Mutating a nanobody against a Nesterenkonia thiamine-binding protein

The target was a thiamine-binding protein from Nesterenkonia, or possibly one domain of it. The nanobody's site lay along a helix that mixes small, hydrophobic and charged side chains, and extended onto neighboring strands and loops.

Target sequence: MLVAFSVAPATADTPEGSVSAAVAEAVRIVRASGLPHETTSMFTTLEGEWDEVFEVIRRATDAVTAVSSRVSLVIKADIRPGFTHQLTEKVTRLEQQLNRE

Starting nanobody: QVQLVESGGGLVQAGGSLRLSCAASGSISSINIMGWYRQAPGKQRELVAAIDSEDRPIYADSVKGRFTISRDNAKNTVYLQMNSLKPGDTAVYYCNLDDIRGYIVTQYWGQGTQVTVSS

A model of the two together, with the target as the first chain:
Amino acid sequence: MLVAFSVAPATADTPEGSVSAAVAEAVRIVRASGLPHETTSMFTTLEGEWDEVFEVIRRATDAVTAVSSRVSLVIKADIRPGFTHQLTEKVTRLEQQLNRE
Amino acid sequence: QVQLVESGGGLVQAGGSLRLSCAASGSISSINIMGWYRQAPGKQRELVAAIDSEDRPIYADSVKGRFTISRDNAKNTVYLQMNSLKPGDTAVYYCNLDDIRGYIVTQYWGQGTQVTVSS
Repeated sequence: MLVAFSVAPATADTPEGSVSAAVAEAVRIVRASGLPHETTSMFTTLEGEWDEVFEVIRRATDAVTAVSSRVSLVIKADIRPGFTHQLTEKVTRLEQQLNRE
Repeated sequence: QVQLVESGGGLVQAGGSLRLSCAASGSISSINIMGWYRQAPGKQRELVAAIDSEDRPIYADSVKGRFTISRDNAKNTVYLQMNSLKPGDTAVYYCNLDDIRGYIVTQYWGQGTQVTVSS
């Protein structure tokens, strides 16, 4: 499954330095997970199965709740039974196009 | 804003070593993560190693024990020492910096340096 998530403090009372440190810990958790991932300024996208993906999301969220009394978590999942390597397929198509020259 | 300049790639025989360097310039937050990703033809880009501004490293399982990441915070430079290289390590290696300001993460990427490991 392909899952995009975003976690942010829901209150404005947390100092920026504390938020930055918590976000850095969430980024470390994603990178240490071993899951295929892609990060933008607003969302991190993971590829994996239910348990492995949602464990990473939970741990990343916990890093933010450690410094914020209220957290906004947004999750969008694209679940296609029988399909895998969807991030890999995007990269493979790009490489094939570049190689046809 | 931020520019990443990579060096140290090349051709090496299996079992050999290479050291990659990446220097970051520009306005960089004190809270950031630098690292290396690699991409072989037809494969997804994958994390190799990362290190935060507190010198805490992360390694992909495929490189643990063979590669060592370190950084010089005064120079905003990250190093990757690659030992016991295998043909499967052949890829373009990209330097990456995640600049973290509050909940906003801005990613910067280098141009890539080719590492080729021959048998």

All structures and effects on binding were computed, not measured. Residues are numbered sequentially along each chain, without an antibody numbering scheme. Each round mutated the reference, meaning the best design so far, and was compared with it.

Round 1. G35->D, in CDR1, was predicted to be neutral and was not kept. The glycine had no stable contact, and the aspartate only grazed target R31. Meanwhile, binder Y37 stopped packing against that arginine and binder N96 lost its hydrogen bond to it. An opposite charge nearby did not guarantee a salt bridge.

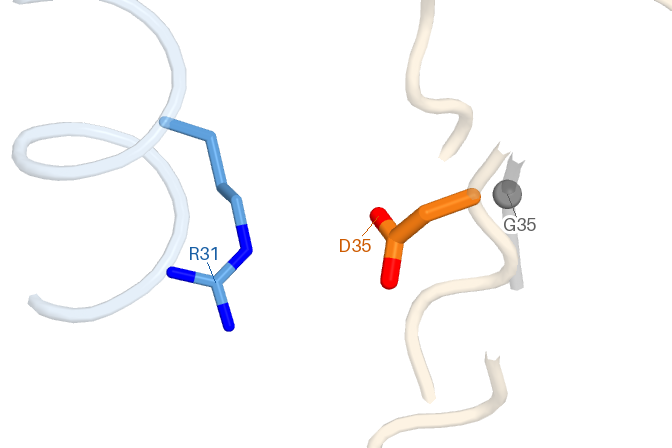
G35->D beside target R31, with the old residue in gray, the new one in orange and the target in blue. Dashes in these pictures mark polar contacts in a single prediction; some don't hold up in repeat predictions, and the text doesn't count them.

Round 2. I33->R + R101->E was strongly disfavored by the calculation, which found no reliable binding mode. In the reference, binder I33 lay against target A24 and V27, while binder R101 brushed target E16 and S20. Putting a charge on a hydrophobic patch or an acid near E16 could each have been costly.

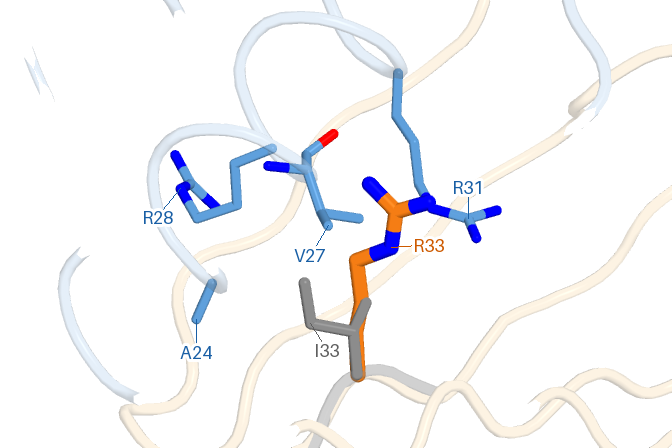
I33->R laid onto the reference pose, with target A24, V27, R28 and R31.

Round 3. I31->F left predicted affinity about the same, and the reference stood. This CDR1 isoleucine had touched target S20, whereas the larger ring also covered G17 and A21. Packing against target R28 passed from binder D52 to I33. The wider coverage brought no evident advantage.

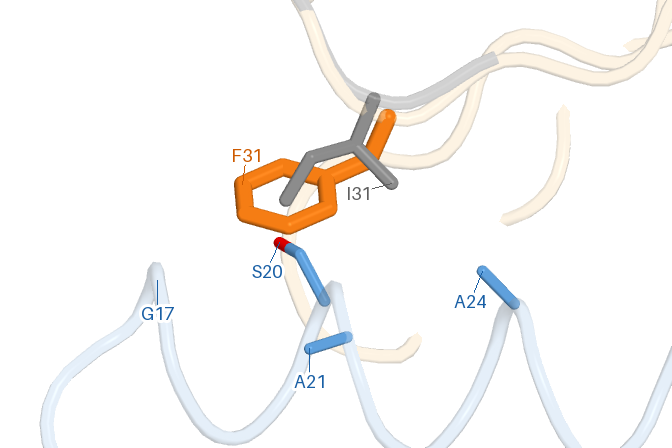
I31->F with target G17, S20, A21 and A24.

Round 4. I58->R + I100->L underperformed badly in silico, and the variant could not be placed with confidence. Binder I58 had rested on target R28, R31 and A32, and binder I100 on target S20, V23 and A24. Repulsion between arginines was a plausible cause, though leucine's different branching may also have fitted poorly.

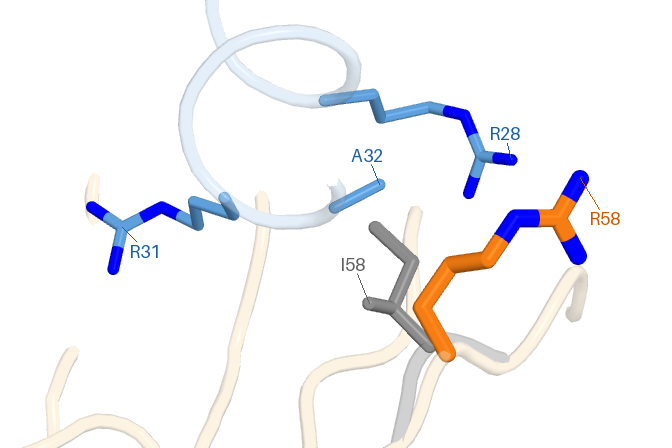
I58->R superimposed on the reference pose, near target R28, R31 and A32.

Round 5. D98->S, in CDR3, was predicted to be beneficial and entered the reference. A salt bridge to target R31 became a hydrogen bond, and binder Y37 lost its packing on that arginine. These contacts did not explain the gain. One possibility is that serine costs less to strip of water than aspartate while still offering a polar partner.

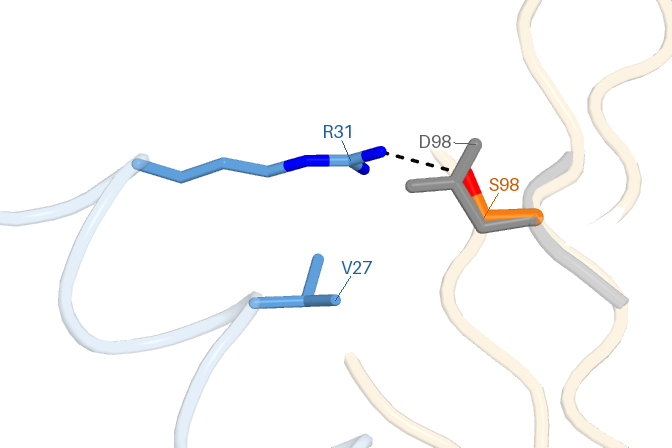
D98->S with target V27 and R31.

Round 6. With D52->N, predicted affinity decreased sharply. The CDR2 aspartate had formed a salt bridge with target R28, and the variant yielded no trustworthy complex. Because asparagine has nearly the same size and shape, the negative charge was probably what mattered.

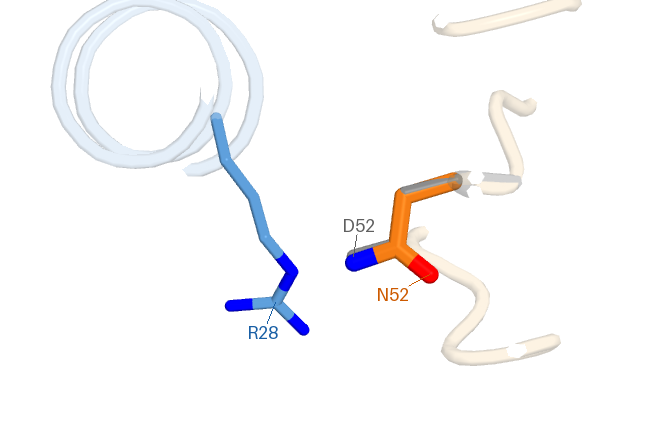
D52->N laid onto the reference pose, beside target R28.

Round 7. R101->K made no appreciable difference to the calculation and was dropped. Both side chains only skimmed target E16 and S20, so a swap that preserved the charge presumably had little to disturb.

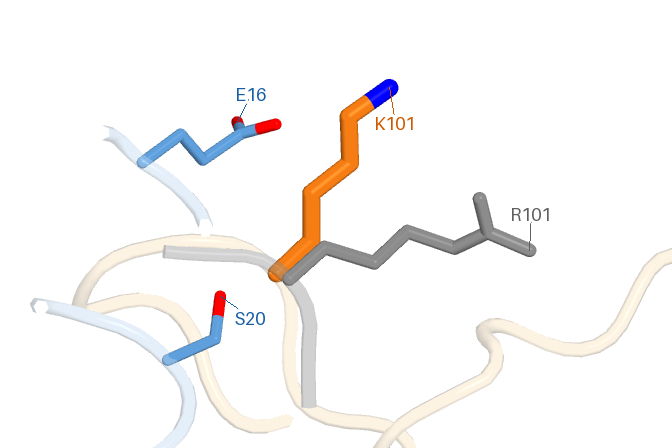
R101->K with target E16 and S20.

Round 8. D52->S + G102->D was predicted to be highly deleterious, leaving the binding mode unresolved. It removed the acid that paired with target R28, as round 6 had. It also replaced a glycine whose backbone hydrogen-bonded to target S20. Losing D52 may have been enough, so the effect at position 102 remained unknown.

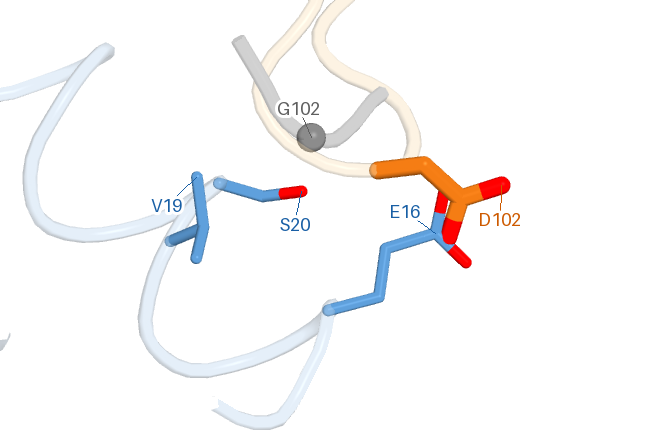
G102->D overlaid on the reference pose, with target E16, V19 and S20.

Round 9. I100->H was heavily disfavored by the calculation, and no convincing pose emerged. The CDR3 isoleucine had fitted against target S20, V23 and A24. This largely nonpolar stretch of helix probably suited an aliphatic side chain better than a flat, polar ring.

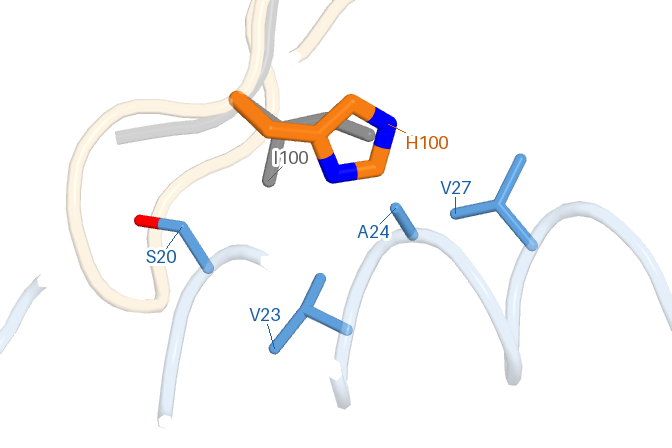
I100->H placed on the reference pose, with target S20, V23, A24 and V27.

Round 10. Q107->N performed on a par with the reference in silico and was not adopted. Both amides hydrogen-bonded to the backbone of target T39, suggesting that this CDR3 contact could accommodate a shorter side chain.

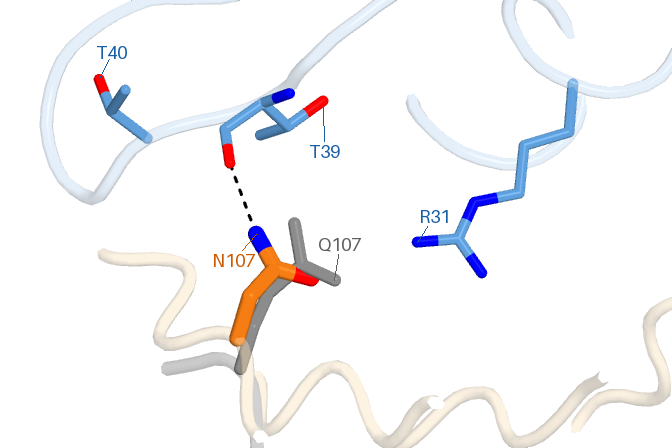
Q107->N with target R31, T39 and T40.

Round 11. Predicted affinity decreased with I58->E. The glutamate kept contact with target R28 and added a salt bridge to it, but gave up the isoleucine's packing on R31 and A32. Binder Q44 also gained a hydrogen bond to target H85. The new polar interactions apparently could not repay the lost nonpolar contact.

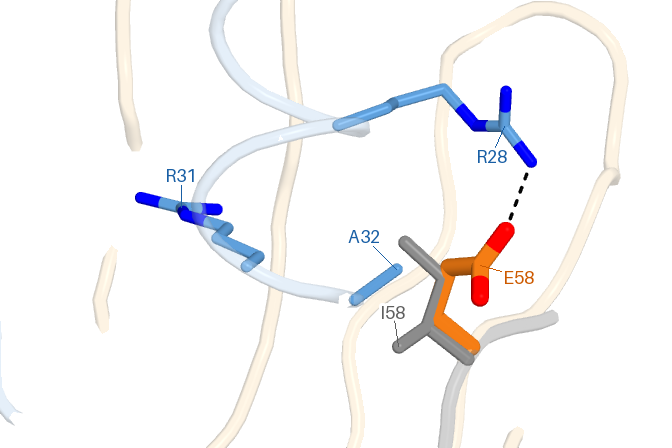
I58->E with target R28, R31 and A32.

Round 12. I33->A underperformed the reference in silico. Isoleucine had leaned on target V27, whereas alanine lost that contact and scarcely reached R31. Binder R56 also stopped packing against target R28. A methyl group seemed too small to fill the space beside the helix.

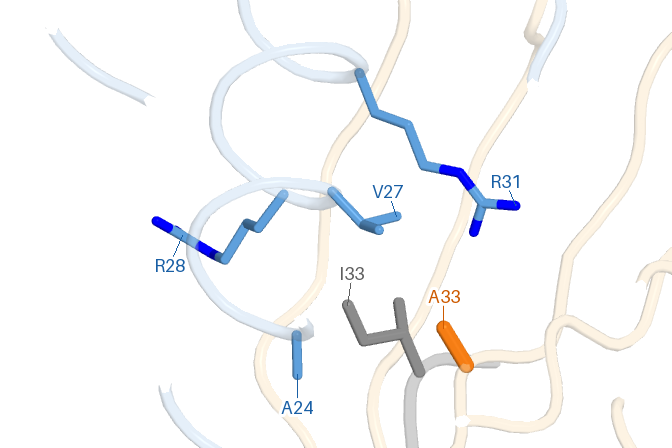
I33->A with target A24, V27, R28 and R31.

Round 13. I33->L + G35->D was favored by the calculation, and both mutations were carried forward alongside S98. Leucine spread over target A24, V27 and R28, where isoleucine had met only V27, and D35 formed a salt bridge with target R31. Binder L47 and Q107 gained packing on target H37 and T40, respectively. G35->D had been neutral in round 1, when binder D98 still paired with R31, so removing that acid may have freed the arginine for a new partner. Neither mutation was tested alone on this reference, however, so neither could take the credit.

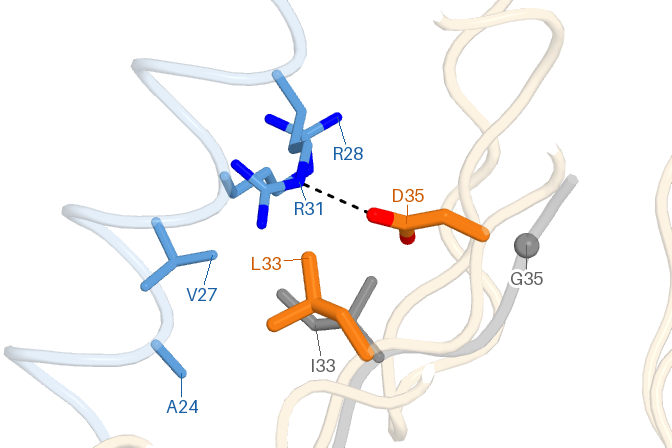
I33->L + G35->D with target A24, V27, R28 and R31.

Round 14. Y103->N increased predicted affinity and gave the new reference. The CDR3 tyrosine had covered target A8 and P9, while asparagine touched only A8. The contacts offered no clear reason for the improvement, but the ring appeared dispensable.

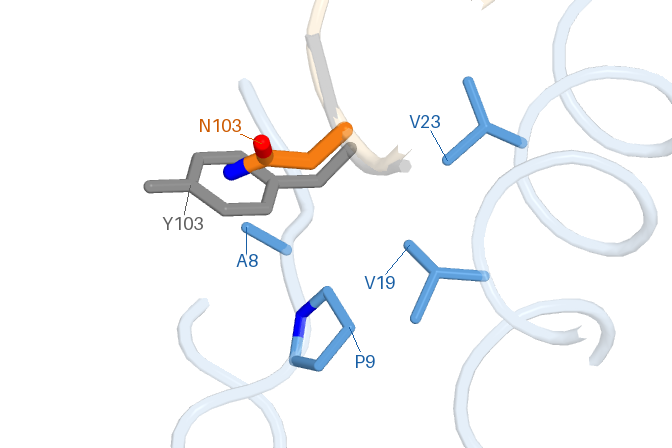
Y103->N with target A8, P9, V19 and V23.

Round 15. A50->D, in CDR2, was predicted to be deleterious. Alanine's packing on target R31 gave way to salt bridges with R28 and R31. Binder D52 gained packing on R28, and the backbones of binder R56 and V105 found hydrogen bonds to target R28 and S41. However, binder L33, L47 and R56 lost their packing on target A24, H37 and R28, respectively. Those losses, perhaps with the cost of burying another acid near binder D35 and D52, may have outweighed the gains.

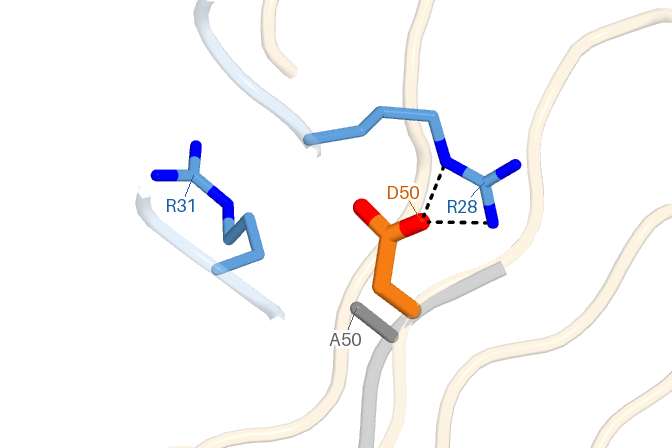
A50->D with target R28 and R31.

Round 16. The calculation disfavored I58->W. Tryptophan retained the contact with target A32 but lost those with R28 and R31, and binder A50 no longer rested on R31. The rigid ring was probably too bulky to lie along the arginines as isoleucine had.

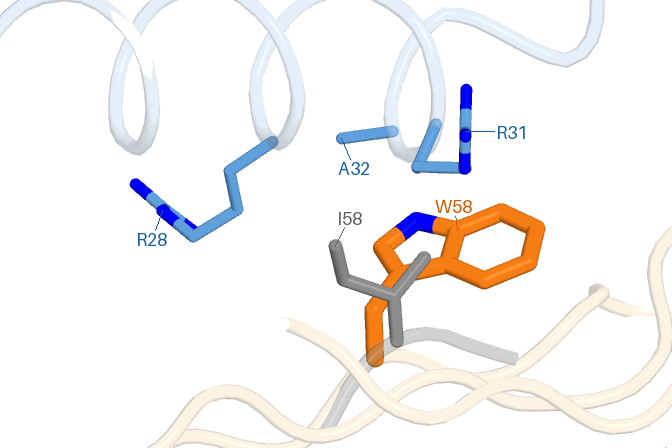
I58->W with target R28, R31 and A32.

The best design came from round 14 and carried I33->L + G35->D + D98->S + Y103->N. It far outperformed the starting nanobody in silico, although its interface was predicted with only moderate confidence.

Final nanobody: QVQLVESGGGLVQAGGSLRLSCAASGSISSINLMDWYRQAPGKQRELVAAIDSEDRPIYADSVKGRFTISRDNAKNTVYLQMNSLKPGDTAVYYCNLSDIRGNIVTQYWGQGTQVTVSS

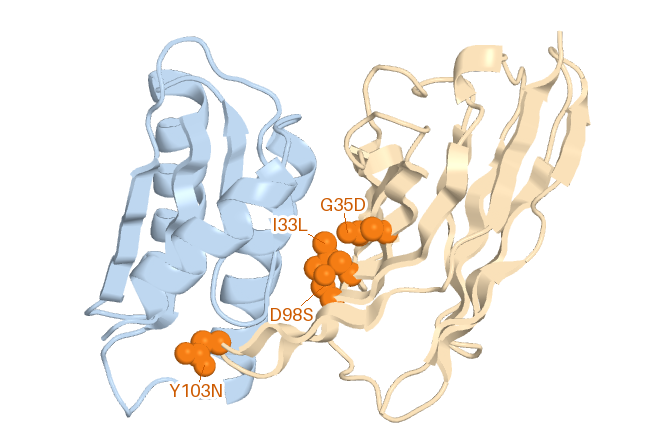
The final complex, with the target in pale blue, the nanobody in pale orange and the mutated side chains as orange spheres.

The predictions favored a binder that covered the target helix with medium-sized aliphatic side chains: L33 on target A24, V27 and R28, I58 on R28, R31 and A32, and I100 on S20, V23 and A24. Around target R31, they favored a mixed setting, with a salt bridge from binder D35, hydrogen bonds from Y37 and S98, and nonpolar support from L47 and A50. An acid at binder position 52 also appeared worth keeping, though its salt bridge to target R28 was not among the final model's contacts. Binder positions 31, 101 and 107 tolerated chemically similar replacements, and asparagine was preferred to tyrosine at 103.

The calculations argued against shrinking binder position 33 to alanine, neutralizing 52, placing histidine at 100 or putting a bulky ring at 58. They also disfavored acids at 50 and 58, where new salt bridges to the target's arginines came at the expense of close packing.